Fitting an antibody to a ribonuclease P protein

How does a binder grip a surface that mixes greasy side chains, polar groups and positive charges? It must cover the first without stranding the others away from water or a partner. Our site is on the protein component of ribonuclease P from Fastidiosibacteraceae, and our binder is an antibody Fv. Nothing here was assayed: every structure and every effect on binding is a model's prediction.

The target: MQLNSLAKEFILDAKGFSLGFSRICQKVHTKHFSYLIAKGEDLHSGVGVITGKKKVKRAVQRNLCRRLNKEMFRQHKALFEKTMLIVVTNHNAARATKEELWHSINEFLAKYA

The starting binder: VH: EVQLVESGGGLVQPGGSLRLSCAASGFTDGIQFIHWVRQAPGKGLEWVGLILLEFDYKIYDPKFQDRATISADNSKNTAYLQMNSLRAEDTAVYYCARDDGMYPEYWGQGTLVTVSS VL: DIQMTQSPSSLSASVGDRVTITCRASRDKRSTFNWYQQKPGKAPKVLIYYDKYLEEGVPSRFSGSGSGTDYTLTISSLQPEDFATYYCLQDSIFLYTFGQGTKVEIK

Predicted complex (target, then binder):
Amino acid sequence: MQLNSLAKEFILDAKGFSLGFSRICQKVHTKHFSYLIAKGEDLHSGVGVITGKKKVKRAVQRNLCRRLNKEMFRQHKALFEKTMLIVVTNHNAARATKEELWHSINEFLAKYA
Amino acid sequence: EVQLVESGGGLVQPGGSLRLSCAASGFTDGIQFIHWVRQAPGKGLEWVGLILLEFDYKIYDPKFQDRATISADNSKNTAYLQMNSLRAEDTAVYYCARDDGMYPEYWGQGTLVTVSS
Amino acid sequence: DIQMTQSPSSLSASVGDRVTITCRASRDKRSTFNWYQQKPGKAPKVLIYYDKYLEEGVPSRFSGSGSGTDYTLTISSLQPEDFATYYCLQDSIFLYTFGQGTKVEIK
């Protein structure tokens, strides 16, 4: 099964973040996450999740934020063709439940799709 | 816990240049922008520009594009503002502000630049 | 040339009053607004980010709202420490513009 290798292909590295930031054309804010969207015919589909220790101190919670947004990206790859998605976690996510985090993710999908 | 210290202010003659430093303390992982904002005496805040510290990305207010340069030395956690061709209206307190949540969140105390002969 | 209009430029109010400050932007649905407080001789301090979210440590008497082109900072019951100058900051996809400021003075 090649699931993890497909996911790694779509994970932004430093070059991907730099290119993505130069092409941002839309921002969508939710309670727990901000979504920055870069589009272009020359862009490869990708996702990067930024969750700073200052905003979310517990590593398990930071990993949860990353995992849920990457899973959302994987489930909805058709929405992100030629799109770089940068997700910025804010401090409201620090003590949020998994259900509350999914609510923000679903709010993003409703606004973006 | 996050501290920003601006330096390099002082008296400058018209036509001269300024080079300001913004030293950030406190380690953070994730995304870090440094904004430069100035405030002339008795006036409002004016955004000059920003740099994304770990990536090659900068944006300036168009009013400063031709004479301002923002740069960084990531090994020192320090950002810089260079401005040339200074005029009296460039007299201001210059602030740097750190942004790791998509808005200027942590501010230094500012450094005064006076442009006068 | 593309400037945000903040109003009023100043106001006088008493402790306990409800205070409302407005920023009007051009029609750019991709903008977000942050609100700052500044006291004399001090750096600005963020109160509200992304239109409506309260910064950690900021009292709940501060709130932000807005839609379309009109964005509002409200102080529900003005306190003595709230006499300051307030600025909105428009973020139009990493191009930032401050409002002109609103000085809130004691009556």
């Amino acid at each position: 099964m090649q699931l993890n290798s497909l996911a790694k292909e779509f994970i932004l590295d430093a070059k991907g973040f730099s290119l993505g930031f130069s092409r941002i054309c839309q921002k969508v804010h939710t309670k727990h996450f901000s979504y920055l969207i870069a589009k272009g015919e020359d862009l490869h589909s990708g996702v990067g999740v930024i969750t700073g220790k200052k905003k979310v101190k517990r590593a398990v919670q930071r990993n949860l934020c990353r995992r849920l947004n990457k899973e959302m990206f994987r489930q909805h790859k058709a929405l992100f063709e030629k799109t770089m998605l940068i997700v910025v976690t804010n401090h409201n996510a620090a003590r949020a439940t998994k259900e509350e985090l999914w609510h923000s993710i679903n709010e993003f999908l409703a606004k973006y799709a | 816990e996050v501290q920003l210290v601006e330096s390099g202010g002082g008296l400058v003659q018209p036509g001269g240049s300024l080079r300001l430093s913004c030293a950030a303390s406190g380690f953070t992982d994730g995304i870090q922008f440094i904004h430069w904002v100035r405030q002339a005496p008795g006036k409002g805040l004016e955004w000059v520009g920003l740099i994304l510290l770990e990536f090659d990305y900068k944006i300036y207010d168009p009013k400063f594009q031709d004479r301002a340069t923002i740069s960084a030395d990531n090994s020192k956690n320090t950002a810089y503002l260079q401005m040339n061709s200074l005029r009296a209206e460039d007299t201001a307190v210059y602030y740097c502000a750190r942004d790791d949540g998509m808005y200027p969140e942590y501010w230094g105390q500012g450094t005064l630049v006076t442009v006068s002969s | 040339d593309i400037q945000m209009t903040q109003s009023p430029s100043s106001l006088s109010a008493s402790v306990g009053d409800r205070v409302t400050i407005t920023c009007r932007a051009s029609r750019d649905k991709r903008s977000t607004f942050n609100w700052y407080q500044q006291k004399p001789g001090k750096a600005p301090k963020v109160l509200i980010y992304y239109d409506k979210y309260l910064e950690e440590g900021v009292p709940s008497r501060f709130s932000g709202s807005g839609s379309g082109t009109d964005y509002t900072l409200t102080i529900s019951s003005l306190q003595p420490e709230d006499f300051a100058t307030y600025y909105c900051l428009q973020d139009s996809i990493f191009l930032y513009t401050f409002g002109q400021g609103t000085k809130v003075e004691i009556k």

H: and L: mark heavy- and light-chain residues, numbered sequentially along each chain; residues without a prefix are the target's. At the start, heavy-chain hydrophobic residues surround F21 on a helix, L:D91 pairs with K27 on a strand, and heavy-chain acids meet K54 and K55 in a loop. Each design is compared with the template, the best one so far.

1. Suppose we introduce H:D100Y+H:G101T+L:Y49R: what happens to predicted binding? It weakens. H:Y100 now lies against K54, and H:T101 against K55 and N90. L:R49 hydrogen-bonds to H91 and N92 but lacks the tyrosine's packing on H91. Elsewhere, hydrogen bonds to C25 and S34 disappear. Removing an acid and adding a base may suit this lysine-rich site poorly.

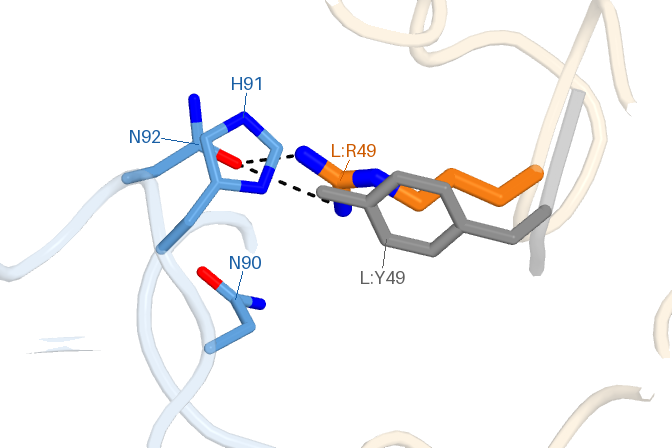
L:Y49R beside N90, H91 and N92, with the old side chain gray, the new one orange and target residues blue. The close-ups each come from a single predicted structure, whose polar contacts are dashed; only those that persist from model to model count as bonds in the text.

2. Is H:F55Y+H:M102N+L:D91E+L:I93G predicted to be better, worse or tied? Better. In CDR-H3, methionine's contact with L36 and V88 gives way to asparagine's hydrogen bonds with S34 and the T89 backbone. The longer L:E91 keeps the K27 salt bridge and also bonds to H29. H:Y55 adds contact with F21, while L:G93 gives up I24 and C25. The new polar bonds plausibly outweigh the lost packing, and this becomes the template.

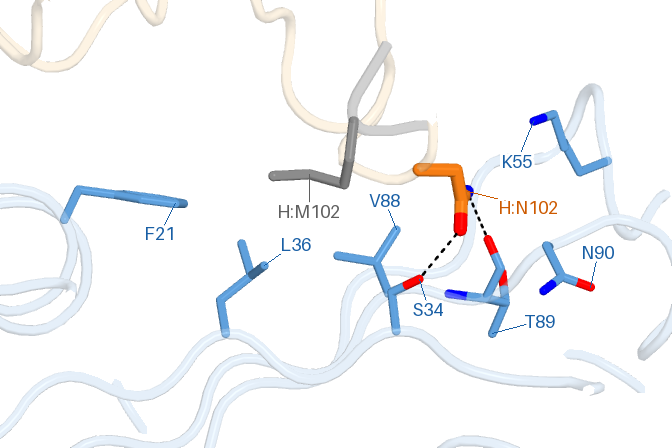
H:M102N among S34, L36, V88, T89 and N90.

3. Good or bad for modelled binding: H:L52V+H:D100N+H:N102Y+H:E105I? Bad. H:V52 still touches F21, but neutralizing H:D100 and H:E105 removes both salt bridges to K55. H:Y102 rests on S34 and N90 without asparagine's hydrogen bonds. Mere contact seems a poor substitute for matched polar partners.

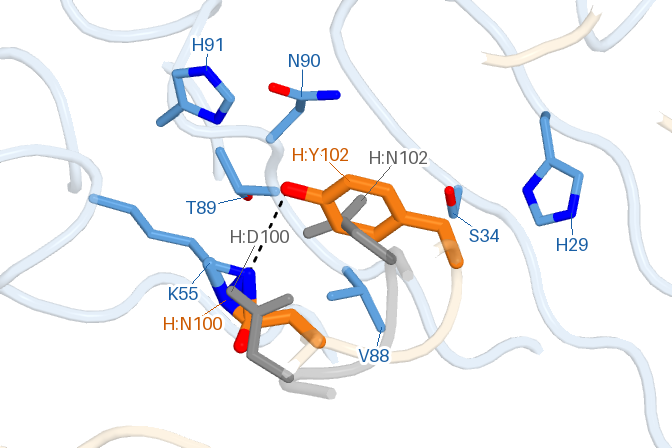
H:N102Y and H:D100N near S34, K55, T89 and N90.

4. With H:G101L+H:P104I, is the binder expected to hold on as well as before? Yes, about as well. Leucine reaches F21 and V88, which glycine could not cover, while H:104 makes no lasting contact either way. Heavy-chain contacts with I50, K53 and K54 drop out, perhaps cancelling the gain. We keep the template.

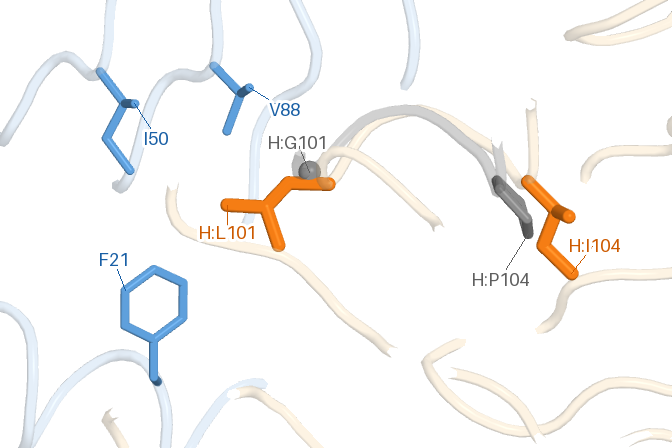
H:G101L and H:P104I, with F21, I50 and V88.

5. How does H:G30A+H:L52F+L:Y96V stack up against the template in predicted binding? Far behind. H:F52 touches F21 just as leucine did, and the other changes lose only glancing contacts with I50 and K27. The contacts do not explain so large a drop; crowding or altered loop shape might.

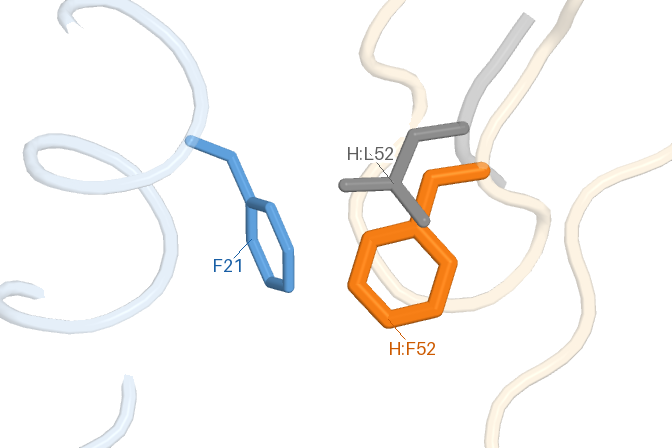
H:L52F next to F21.

6. If we introduce H:N102S+L:Y50R+L:Y53R, should we expect tighter binding? No, expect a steep decline. The shorter H:S102 loses the bonds to S34 and T89. L:R50 bonds to S34 and the backbone of T30 and K31, but no longer to H29. L:R53 puts a positive charge beside K31, where tyrosine lay without one, so repulsion probably adds to the damage.

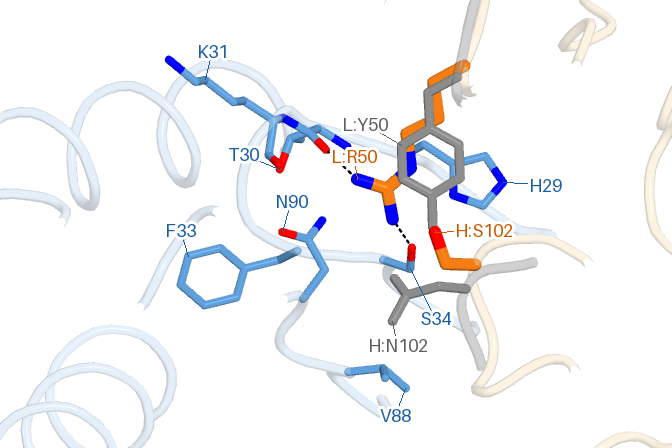
L:Y50R and H:N102S near H29, T30, K31 and S34.

7. Suppose we make H:Y103L+L:Y49T+L:F94W: how does modelled binding respond? It weakens sharply. L:T49 falls short of H91 and N92, both of which tyrosine bonded to. L:W94 keeps I24 and K27 but loses L36, and H:L103 drops faint contacts with K55 and H91. The H:D100 salt bridge and bonds to T89 and H29 also go, suggesting a disturbance beyond the changed positions.

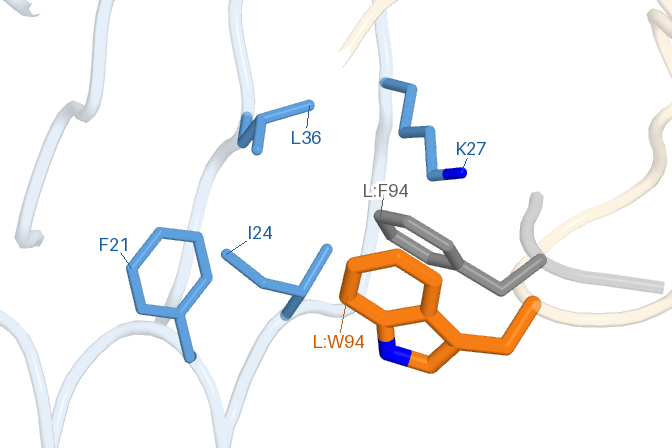
L:F94W with F21, I24, K27 and L36.

8. Do the predictions make H:G101L+L:S92Y+L:F94V better, worse or a tie? Better. H:L101 again covers F21 and V88. The smaller L:V94 leaves K27 and L36 to sit on I24 and C25, and H:Y57 now packs on S22 and I24 and bonds to the I24 backbone, perhaps using the freed room. L:Y92 makes no stable contact. The leucine only tied in design 4, so its companions seem to matter. This is our new template.

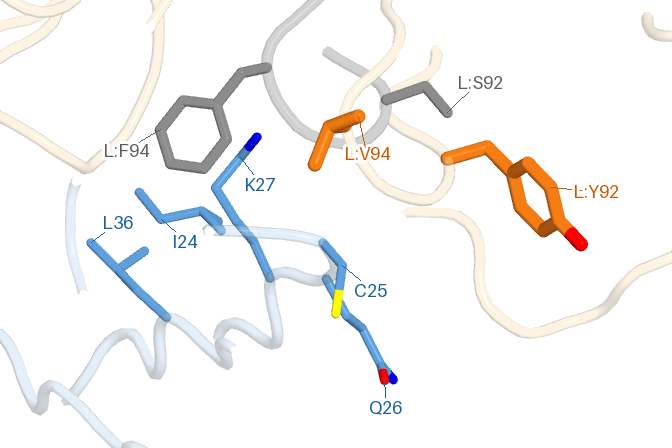
L:F94V and L:S92Y near I24, C25, K27 and L36.

9. Is H:L52F+H:Y55F good or bad for predicted binding? Very bad. Both positions keep their partners, F21 for H:52 and S18 and F21 for H:55, and H:L101 even gains L36, so the contacts offer no explanation. H:L52F has now appeared in two steep declines, hinting that a ring is too bulky there, though it is never tested alone.

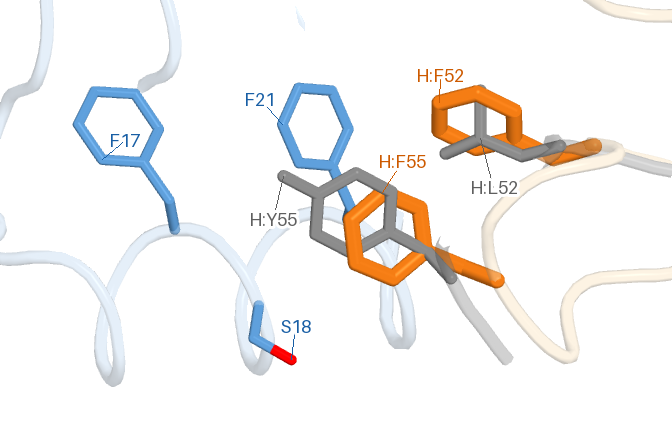
H:Y55F and H:L52F beside F17, S18 and F21.

10. Should H:I31N+H:P104I still hold the target as well, according to the model? Yes, and even better. H:N31 touches F21 as isoleucine did, and H:I104 stays off the target. H:D100 trades a backbone hydrogen bond to K55 for a salt bridge, although H:R98 also comes close to that lysine. The benefit may be indirect, through loop shape. Both changes enter the template.

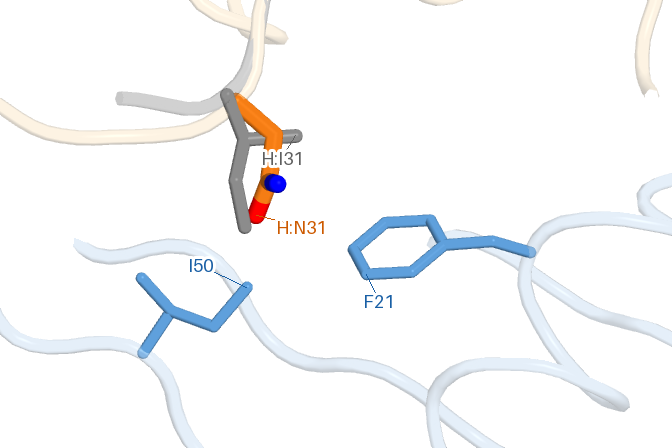
H:I31N with F21 and I50.

11. Where does H:Y57G+L:Y49R+L:V94Q stand against the template in computed binding? Well behind it. Glycine abandons tyrosine's packing on S22 and I24 and its bond to the I24 backbone. L:Q94 bonds to that backbone instead, but leaves C25. L:R49 only grazes H91 and N92. One new bond apparently cannot replace two well-placed tyrosines.

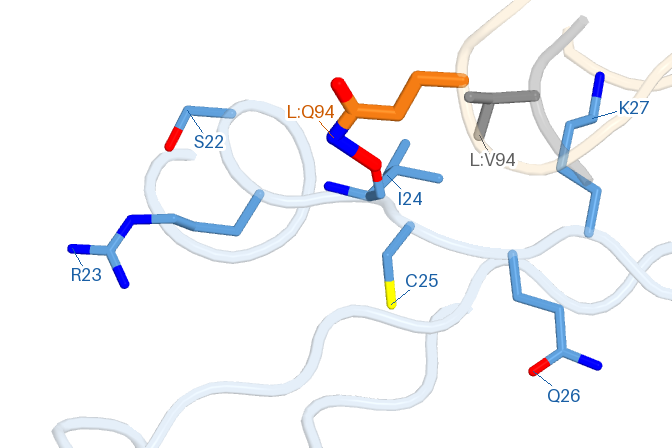
L:V94Q along the target stretch from S22 to K27.

12. Should we expect H:D100Y+L:R30S+L:Y50F+L:Y96H to improve binding? No, expect a decline. H:Y100 stays against K55 but cannot form a salt bridge, and L:S30 loses arginine's bond to the K111 backbone. L:F50 keeps H29 but leaves T30 and has no hydroxyl for S34, which also loses its bond from H:N102. L:H96, like tyrosine, merely brushes K27. The lost polar links are the likely cost.

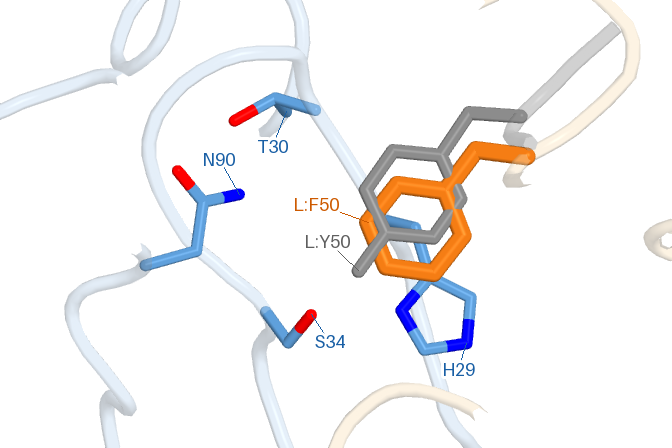
L:Y50F near H29, T30, S34 and N90.

13. What would H:L101Q+L:E91H+L:V94D do to predicted binding? Weaken it greatly. The model finds no reliable placement for this binder, so we can reason only from what is removed: the acid that paired with K27 and H29, and hydrophobic side chains against F21, V88, I24 and C25. Polar replacements would probably be costly to bury there.

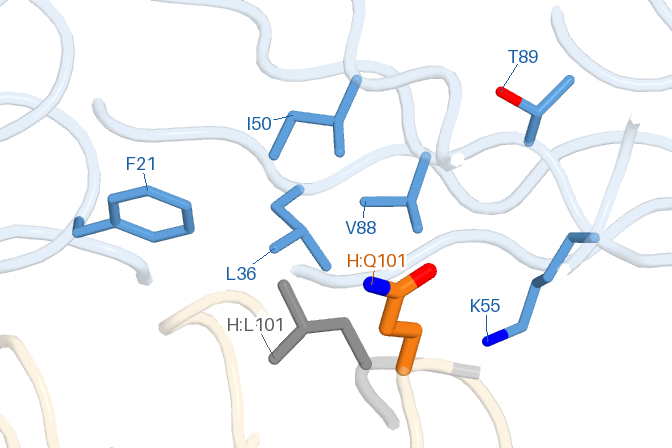
H:L101Q laid onto the template's pose, near F21, L36 and V88.

14. Better, worse or tied in the predictions: H:D56T+H:Y57H+L:Y49F+L:E91D? Much worse. H:H57 lies on F21 and S22 but loses I24, and H:T56 drops a slight touch on S22. L:F49 packs on H91 without tyrosine's two hydrogen bonds. L:D91 keeps the K27 salt bridge but no longer reaches H29. Even conservative changes seem costly when they shorten a side chain or strip its polar tip.

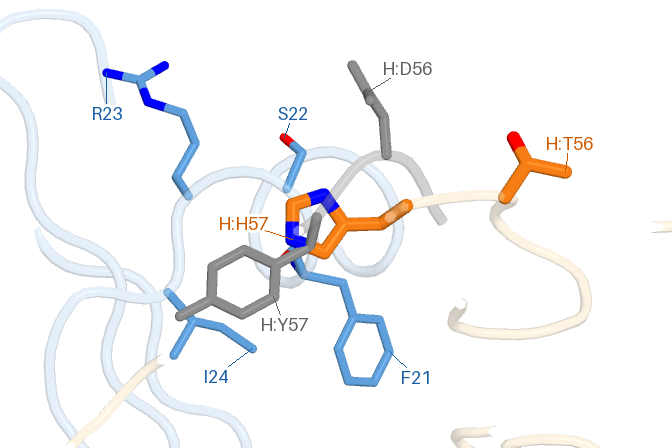
H:Y57H and H:D56T beside F21, S22, R23 and I24.

15. Good or bad for computed binding: H:D29E+H:N31Y+L:Y49F? Bad. H:E29, whose predecessor only grazed K54, bonds to its backbone and touches G52, and H:Y31 adds I50 to F21. But L:F49 again forfeits the bonds to H91 and N92, while H:T28 loses K54 and L:R30 loses K111. These losses apparently outweigh the gains.

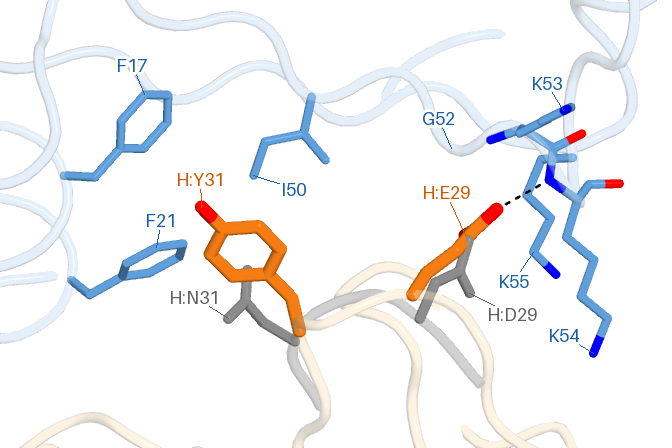
H:N31Y and H:D29E near F21, I50, G52 and K54.

The best overall is design 10, which carries the changes of designs 2, 8 and 10. It is predicted to bind far better than the starting binder, with a confidently modelled interface.

Its sequence: VH: EVQLVESGGGLVQPGGSLRLSCAASGFTDGNQFIHWVRQAPGKGLEWVGLILLEYDYKIYDPKFQDRATISADNSKNTAYLQMNSLRAEDTAVYYCARDDLNYIEYWGQGTLVTVSS VL: DIQMTQSPSSLSASVGDRVTITCRASRDKRSTFNWYQQKPGKAPKVLIYYDKYLEEGVPSRFSGSGSGTDYTLTISSLQPEDFATYYCLQEYGVLYTFGQGTKVEIK

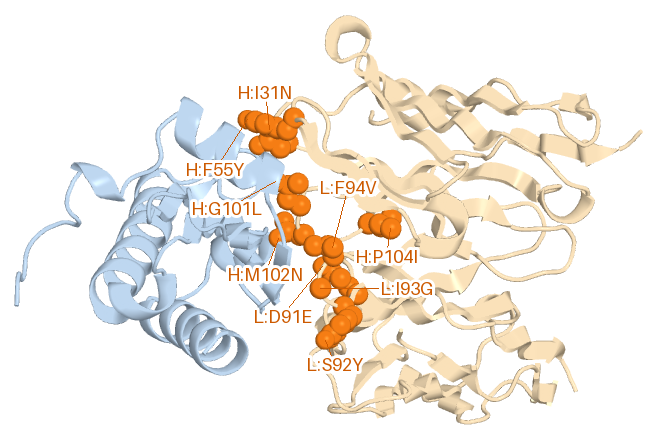
The final complex, with the target pale blue, the binder pale orange and side chains that differ from the start as orange spheres.

So what does this target want? Every design combined changes, so preferences at single positions remain inferences. Around F21 and V88, the predictions favor leucines at H:52 and H:101, flanked by H:Y55 and H:N31. At I24 they favor the compact L:V94 alongside H:Y57, which offers both a ring and a hydrogen bond.

The polar parts of the site appear to want partners of the right reach: H:N102 and L:Y50 for S34, L:Y49 for H91 and N92, glutamate at L:91 for K27 and H29, and aspartate at H:100 for K55. The predictions argue against removing those acids or the tyrosine hydroxyls, adding arginine near K31, putting a ring at H:52, and setting polar side chains against the hydrophobic patches from H:101 or L:94.